# Side-chain changes in a minibinder against a tetratricopeptide repeat protein

The binder covered a largely helical surface of a tetratricopeptide repeat protein from a Gammaproteobacteria bacterium, where a leucine-rich patch lay among polar side chains and loops.

Target sequence: MDMLQSLLKLYDEGQDNVLLRFSLGNEYFKRERYDEAEHHLRAALAHDPEYSAAWKILGRTLADAGRPLEAVAVFERGIEVAEGRGDIQAAKEMRVFLKRARKAVEGGGAG

Starting minibinder, 66 residues: QTLKELFRAAASDDAAALFAAFEFIKDLEKRGTPGAKKLAEMLKNGKGYSVAKKYSEEELREIANQ

Folding the sequences together gives this model.
């Protein structure tokens, strides 16, 4: 079964909640469809700004899309959120990605 | 497996875990009892992480059977 098609069916039927929007965004991210991923991940965060995984995947989406400066801002915000709710693992993961995104900003600036 | 694992799966970024969480939501909605509807709404509203921390396996099973 194609997971993206299953999620889109629920969405087309009118379902709109944080889990669905995150799952759509996550699926688009894995398929390297970064504009669609960003759209849904931001919608998930509009439903719940405390959703640590959405911050993480949004930052990764922006970094992989070649927008590392925006990714830095998202990871910094996401770490604050994850730490505030005691989600230490999510914060640790985002710090790894933050370091990579910062290096990409520095490398692009050299050009 | 356990209800706690399914609630944690709904909070993950792993595709197989998320698929399992959506299949679980379908089963809860098909069952349609008040407790099953409550759990399905918790999952849909992104509560998987907090619910998995807050409730024991026994408590979740009691809710599911209401």
């Amino acid at each position: 079964m194609d997971m993206l098609q299953s999620l889109l069916k629920l969405y087309d039927e009118g379902q709109d909640n944080v889990l669905l929007r995150f799952s759509l965004g996550n699926e688009y991210f894995k398929r390297e469809r970064y504009d669609e991923a960003e759209h849904h991940l931001r919608a998930a965060l509009a439903h719940d700004p405390e959703y640590s995984a959405a911050w993480k995947i949004l930052g990764r989406t922006l970094a992989d899309a070649g927008r590392p400066l925006e990714a830095v801002a998202v990871f910094e915000r996401g770490i604050e959120v994850a730490e505030g709710r005691g989600d230490i693992q999510a914060a640790k993961e985002m710090r790894v990605f933050l370091k990579r995104a910062r290096k990409a900003v520095e490398g692009g600036g050299a050009g | 497996q356990t209800l706690k694992e399914l609630f944690r799966a709904a909070a993950s970024d792993d595709a197989a875990a998320l698929f399992a969480a959506f299949e679980f939501i379908k089963d809860l909605e098909k069952r349609g009892t008040p407790g099953a509807k409550k759990l399905a709404e918790m999952l849909k509203n992104g509560k998987g992480y907090s619910v998995a921390k807050k409730y024991s396996e026994e408590e979740l099973r009691e809710i599911a059977n209401q």

All structures and effects on binding were computed, and none was tested experimentally. Each candidate was compared with the parent sequence, the best design at that point.

## Ala15Ile and Phe22Val

Both changes lay in binder helix 2. Ala15 grazed target Met3, Glu27 and Lys30, while the binder's Phe22 nestled among target Leu7, Leu10, Leu19, Leu20 and Ser23. Swapping in Ala15Ile and Phe22Val left a much weaker predicted binder, with no reliable bound arrangement. Valine may have underfilled the leucine patch, although the changes were not separated.

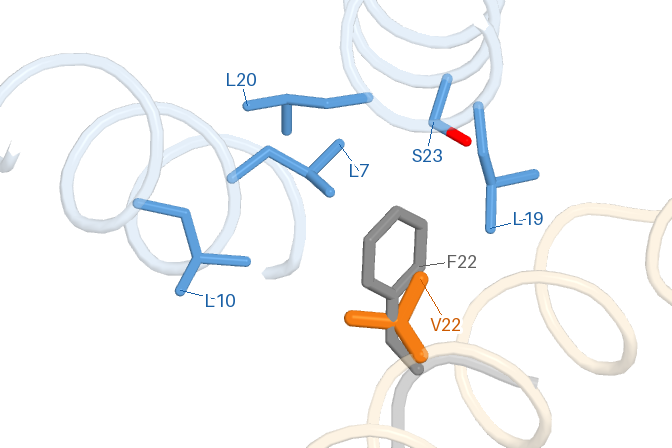
Phe22Val laid onto the parent's pose, with the old side chain gray, the new one orange, and target Leu7, Leu10, Leu19, Leu20 and Ser23 blue. The close-ups each come from a single predicted structure, whose polar contacts are dashed; some don't hold up in repeat predictions, and the text doesn't count them.

## Gly46Ile and Tyr49Trp

The binder's loop residue Gly46 brushed target Val18, Asp48 and Tyr51, and Tyr49 in helix 4 rested on target Asp87. Modeling placed Gly46Ile with Tyr49Trp far below the parent sequence. No dependable complex emerged, perhaps because the loop needed glycine's small size or flexibility.

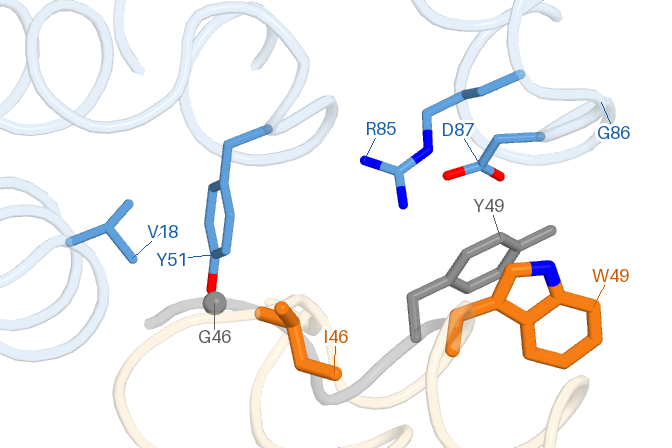
Gly46Ile and Tyr49Trp laid onto the parent's pose, with target Val18, Tyr51, Arg85 and Asp87.

## Phe19Tyr

Phe19 in binder helix 2 leaned on target Met3. Phe19Tyr yielded a tighter predicted binder and was carried forward. Tyrosine kept that contact, while binder Ala10 gained packing against target Leu19 and binder Tyr49 lost its packing on target Asp87. These shifts did not clearly explain the gain.

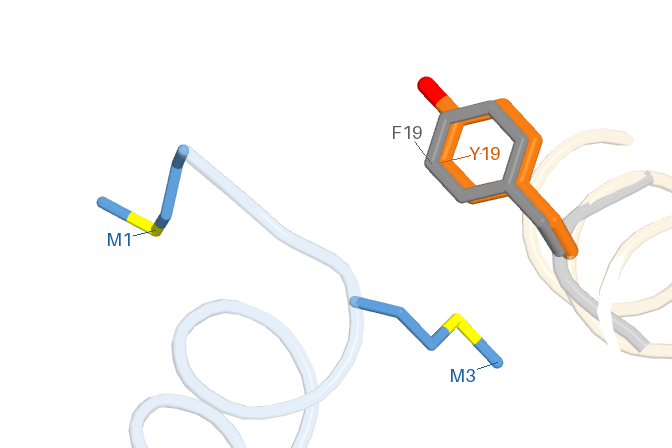
Phe19Tyr beside target Met1 and Met3.

## Lys44Gln

Lys44 in binder helix 3 lay against target Asn17 and made backbone-to-backbone hydrogen bonds with target Val18 and Leu19. Predicted binding with Lys44Gln worsened sharply. The Val18 bond disappeared, as did binder Ala10's contact with target Leu19. Since glutamine offers the same backbone groups, an indirect shift in seating seemed likely.

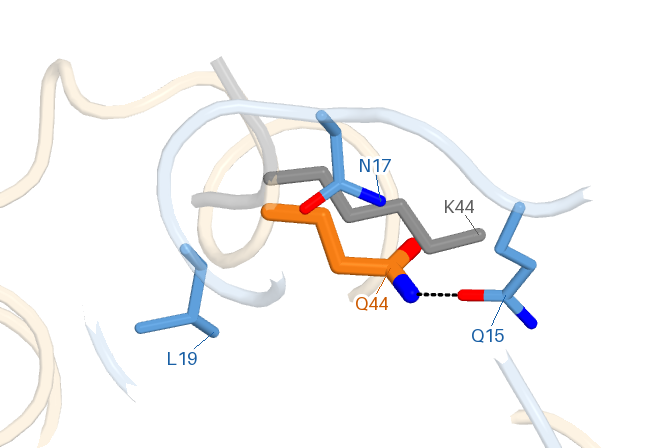
Lys44Gln with target Gln15, Asn17 and Leu19.

## Tyr19Ala and Tyr49Phe

Binder Tyr19 contacted target Met3, and binder Tyr49 now only skimmed target Arg85. With Tyr19Ala and Tyr49Phe in place, the candidate was expected to bind better, and it became the parent sequence.

Ala19 still reached Met3, and Phe49 settled against target Arg85 and Asp87. Binder Leu18 gained packing on target Phe22, while binder Ala10 lost it on target Leu19. Removing the hydroxyl may have seated ring 49 better, but neither change could be credited alone.

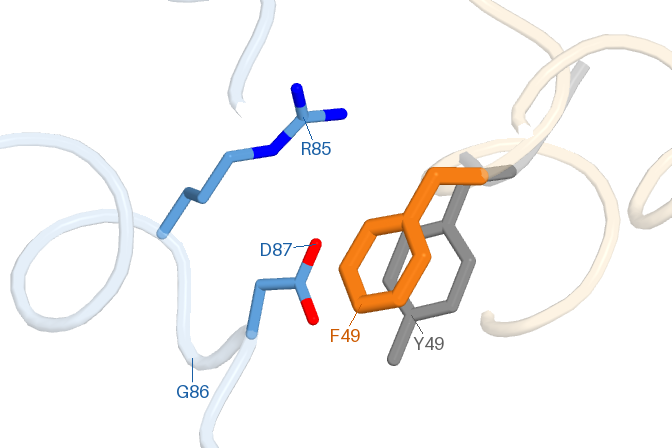
Tyr49Phe with target Arg85, Gly86 and Asp87.

## Lys44Gln and Gly48Ala

Binder Lys44 still engaged target Asn17, Val18 and Leu19, whereas Gly48 in binder helix 4 had no persistent partner. Lys44Gln with Gly48Ala was computed to fall far below the parent sequence. Gln44 preserved those contacts and Ala48 added none, leaving the decline unexplained.

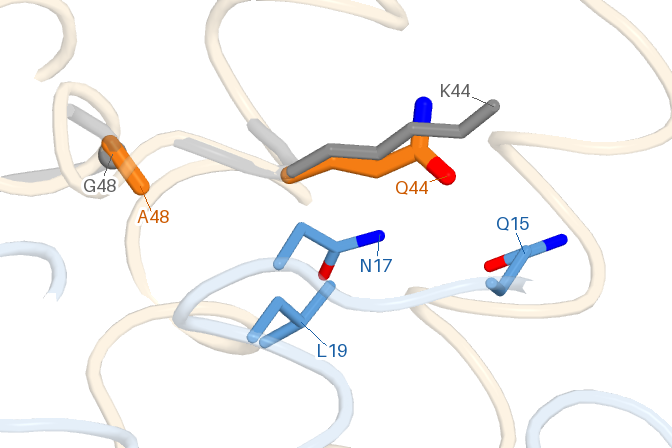
Lys44Gln and Gly48Ala with target Gln15, Asn17 and Leu19.

## Asp13Gly and Lys47Asn

The binder's loop residue Asp13 formed a salt bridge with target Lys56, touched Ile57 and made backbone hydrogen bonds to Asn26 and Lys30. Lys47 in binder helix 4 paired with target Asp48. Asp13Gly with Lys47Asn yielded a far looser predicted binder. Both new residues made only glancing contacts, and binder Lys44 lost its bond to target Val18. Removing the charge pairs probably contributed.

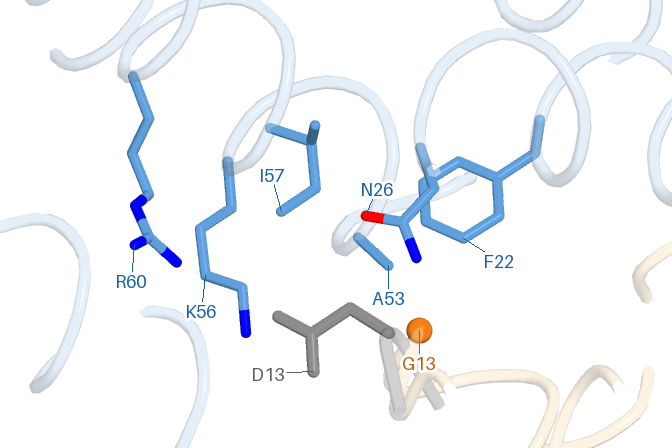
Asp13Gly with target Phe22, Asn26, Ala53, Lys56 and Ile57.

## Asp13Leu and Phe49Arg

Binder Asp13 paired with target Lys56, and binder Phe49 lay on target Arg85 and Asp87. Modeled binding with Asp13Leu and Phe49Arg deteriorated greatly, and the binder could not be placed reliably. Leucine cannot form a salt bridge, and arginine may have been repelled by Arg85.

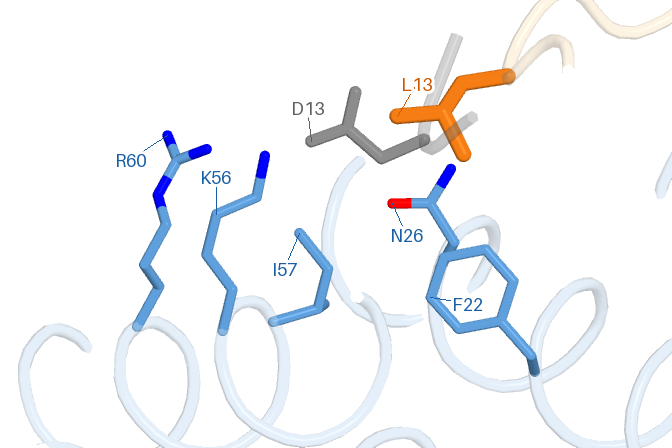
Asp13Leu with target Asn26, Lys56, Ile57 and Arg60.

## Asp13Ser and Gly46Asp

These changes replaced binder Asp13, the partner of target Lys56, and binder Gly46, which brushed target Val18, Asp48, Tyr51 and Arg85. With Asp13Ser and Gly46Asp, the candidate was expected to bind far worse. Its placement was uncertain, plausibly because one acid had been removed beside Lys56 and another introduced near the like-charged Asp48.

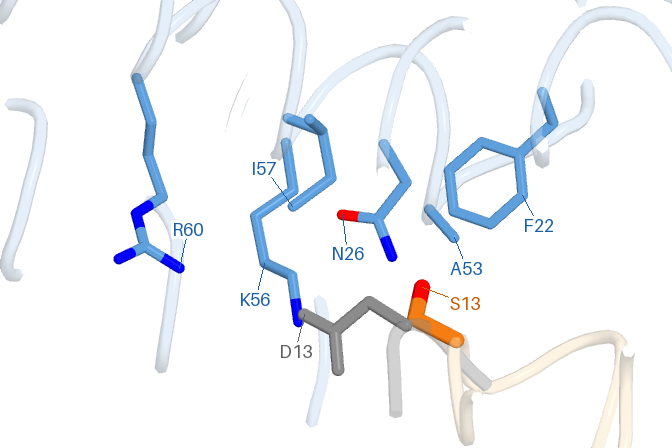
Asp13Ser with target Asn26, Ala53, Lys56 and Ile57.

## Phe22Ile and Phe49Gln

Binder Phe22 occupied the leucine patch, and binder Phe49 covered target Arg85 and Asp87. Introducing Phe22Ile and Phe49Gln left a much weaker predicted binder without a credible bound model. Isoleucine is hydrophobic but lacks a ring's breadth, so packing may have suffered there as well as at position 49.

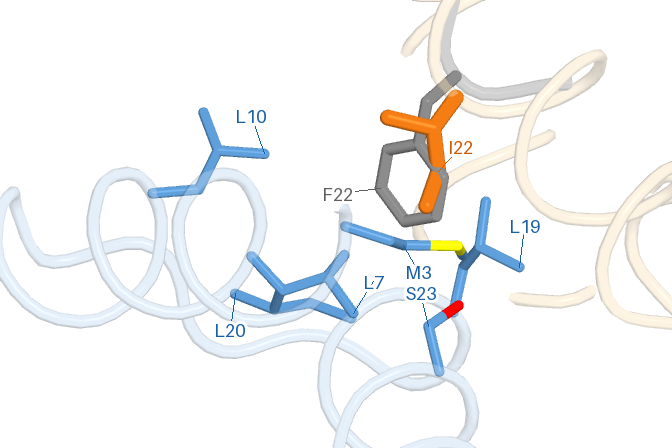
Phe22Ile with target Leu7, Leu10, Leu19 and Leu20.

## Ala11Pro and Ala19Leu

Ala11 in binder helix 1 lightly touched target Tyr51 and Ala53, and binder Ala19 met target Met3. The prediction put Ala11Pro with Ala19Leu far below the parent sequence, with no trustworthy pose. Proline, lacking a backbone amide hydrogen, could have distorted the helix, though leucine could also have been responsible.

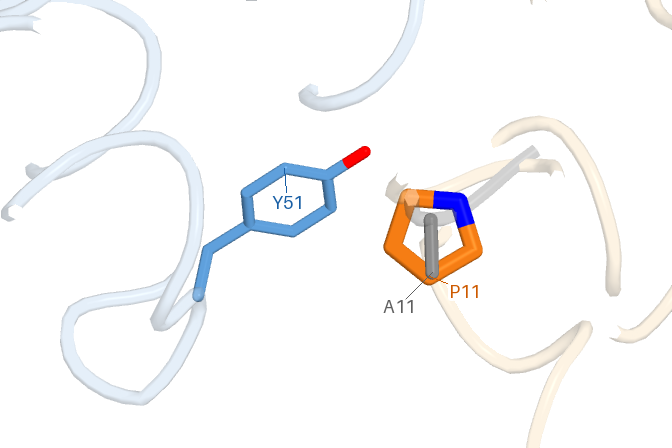
Ala11Pro beside target Tyr51.

## Lys44Gln alongside Ala19 and Phe49

Binder Lys44, against target Asn17, Val18 and Leu19, was again changed alone. Applied to this parent sequence, Lys44Gln gave about equivalent predicted binding and was not adopted. The packing and backbone bonds survived, so lysine's importance apparently depended on the surrounding sequence. The result also implicated Gly48Ala, alone or in combination, in the earlier paired loss.

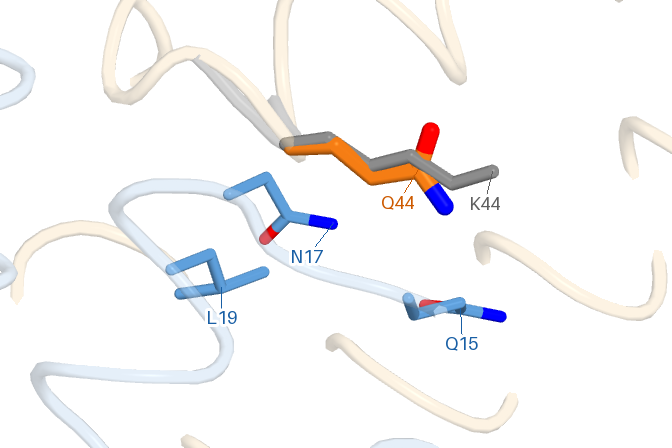
Lys44Gln near target Gln15, Asn17 and Leu19.

## Leu18Tyr and Lys44Tyr

Leu18 in binder helix 2 sat against target Phe22 and Ser23, and binder Lys44 adjoined target Asn17 through Leu19. Predicted binding with Leu18Tyr and Lys44Tyr worsened markedly. Tyr44 preserved the existing contacts. Tyr18 packed against target Met3, Ser23 and Glu27 and hydrogen-bonded to Glu27, but left target Phe22, a loss the new contacts may not have repaid.

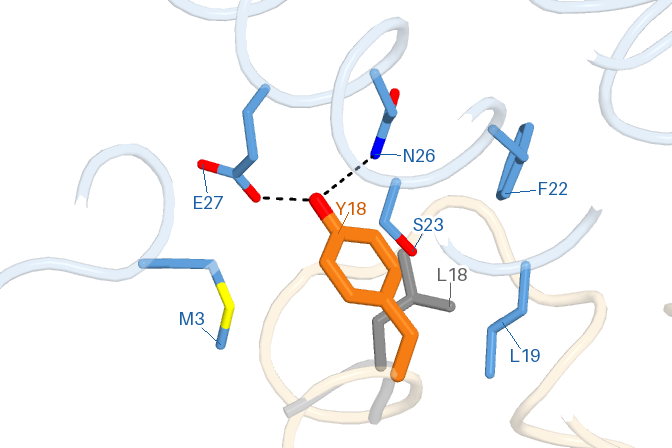
Leu18Tyr with target Met3, Phe22, Ser23 and Glu27.

## Phe49Trp and Lys53Gln

In binder helix 4, Phe49 rested on target Arg85 and Asp87, while Lys53 grazed target Arg85 and Gly86. With Phe49Trp and Lys53Gln, the candidate was expected to bind about as well, and the parent sequence stayed. Trp49 spanned all three target residues and Gln53 made no lasting contact, suggesting that this loop could accommodate a larger ring.

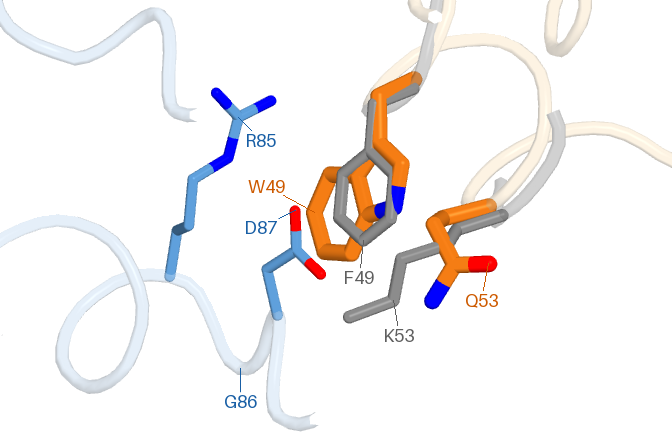
Phe49Trp and Lys53Gln with target Arg85, Gly86 and Asp87.

## Leu18Thr and Lys53Thr

Binder Leu18 contacted target Phe22 and Ser23, and binder Lys53 skimmed target Arg85 and Gly86. Substituting Leu18Thr and Lys53Thr left a far weaker predicted binder. Thr18 packed only against target Met3, Thr53 had no steady partner, and binder Phe49 lost its packing on Arg85. Leaving target Phe22 may again have mattered, as may threonine's modest helix propensity.

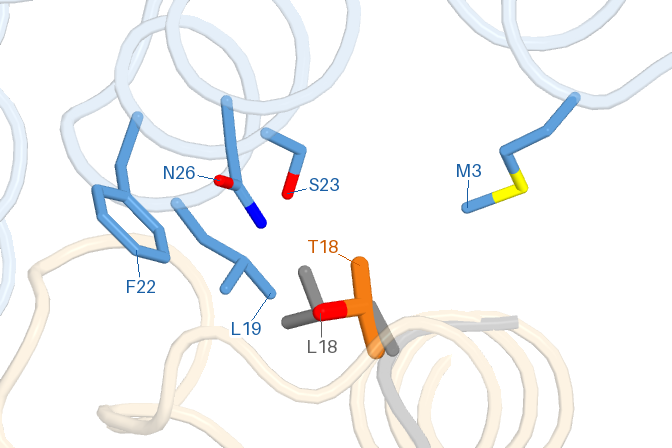
Leu18Thr with target Met3, Phe22 and Ser23.

## Ala19Leu

Binder Ala19 touched target Met3. Modeling ranked Ala19Leu far below the parent sequence. Leucine kept that contact, while binder Phe49 slipped from target Arg85. The binder may have shifted, but bulk alone was a poor explanation, since tyrosine had earlier outperformed phenylalanine here.

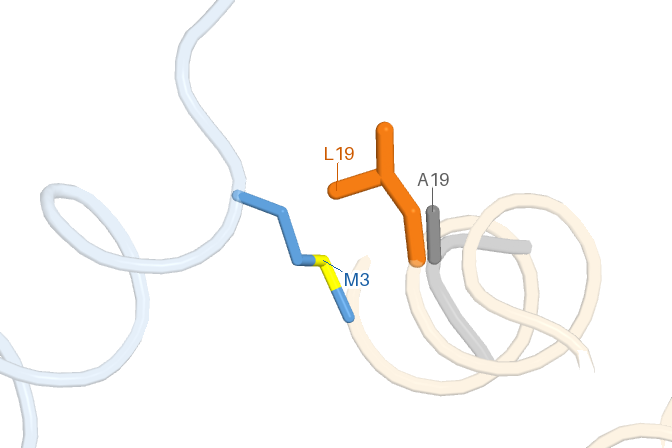
Ala19Leu beside target Met3.

## Ala11Trp and Phe22Leu

Binder Ala11 brushed target Tyr51 and Ala53, and binder Phe22 filled the leucine patch. Ala11Trp with Phe22Leu yielded a much looser predicted binder with no well-defined placement. Tryptophan may have crowded its site, or leucine may have been unable to replace the ring's packing.

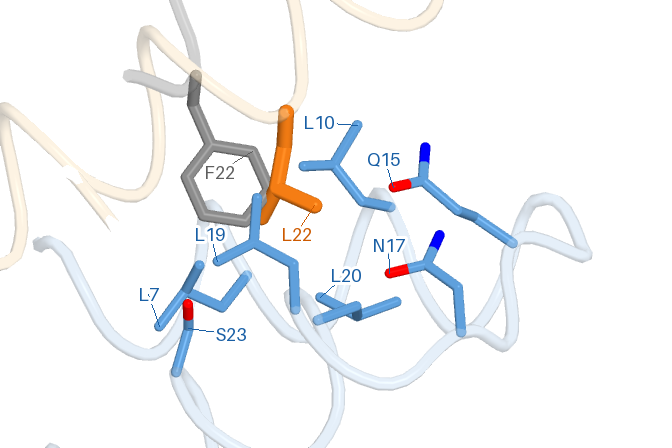
Phe22Leu with target Leu7, Leu10, Leu19 and Leu20.

## Leu6Tyr and Ala15Ser

Leu6 in binder helix 1 had no consistent target contact, and binder Ala15 only grazed target Met3, Glu27 and Lys30. Predicted binding with Leu6Tyr and Ala15Ser improved, and both were kept. Ser15 hydrogen-bonded to Glu27 and Lys30, while Tyr6 found no steady partner. A small hydroxyl plausibly suited this charged edge, although an indirect contribution from Tyr6 remained possible.

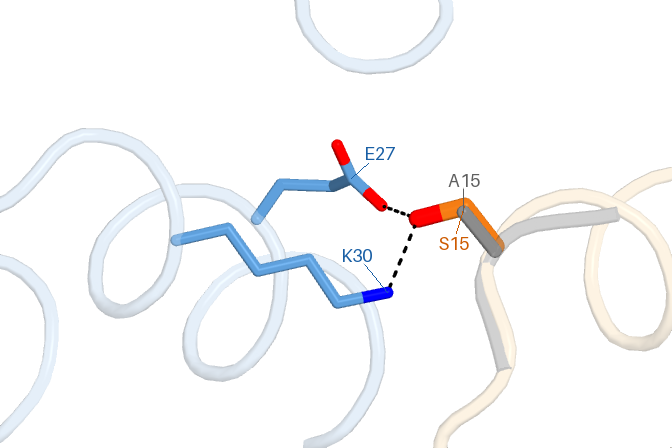
Ala15Ser with target Glu27 and Lys30.

## Ser50Thr and Lys53Gln

In binder helix 4, Ser50 lightly touched target Arg85, and Lys53 brushed target Arg85 and Gly86. With Ser50Thr and Lys53Gln, the candidate was expected to bind about the same, and neither was retained. Thr50 still grazed Arg85 and Gln53 made no lasting contact, consistent with peripheral roles.

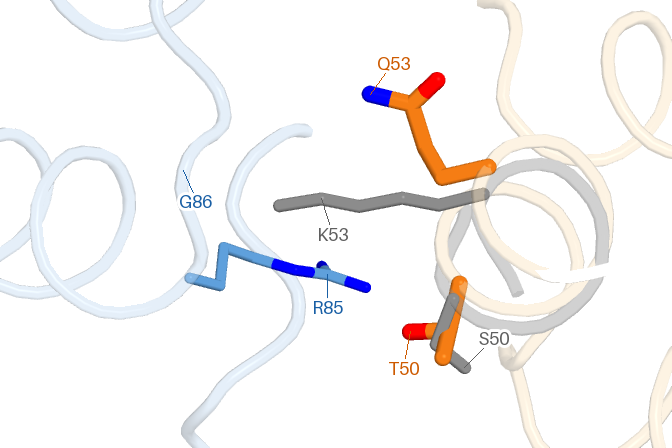
Ser50Thr and Lys53Gln with target Arg85 and Gly86.

## Leu6Tyr, Ala15Ser, Phe19Ala and Tyr49Phe together

The best design carried these four changes from the start. It had a confidently modeled interface and was predicted to bind far better than the starting minibinder.

Final sequence: QTLKEYFRAAASDDSAALAAAFEFIKDLEKRGTPGAKKLAEMLKNGKGFSVAKKYSEEELREIANQ

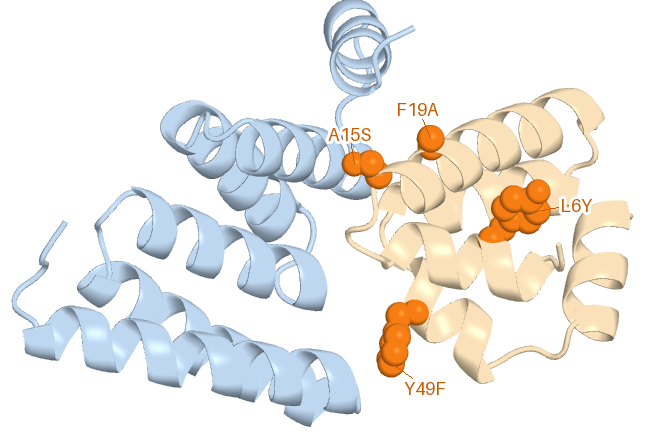
The final complex, with the target pale blue, the binder pale orange and side chains differing from the start as orange spheres.

The predictions favored a hydrophobic center, with binder Phe22 in the target's leucine patch and binder Leu18 against target Phe22. Around it, they favored binder Asp13 paired with target Lys56, a small hydroxyl at binder position 15 facing target Glu27 and Lys30, and an aromatic ring at binder position 49 on the target loop from Arg85 to Asp87. Backbone hydrogen bonds tied binder Ala10 to target Tyr51 and binder position 44 to target Val18 and Leu19, with lysine more dependable there than glutamine. Binder positions 50 and 53 appeared to tolerate some polar replacements.

The clearest single change to avoid was binder Ala19Leu. The predictions also disfavored candidates that put aliphatic residues at binder position 22, removed the acid at 13, replaced Leu18, or enlarged Ala11, Gly46 or Gly48. Those lessons, like the preferences at 15 and 49, came from paired changes and remained inferences.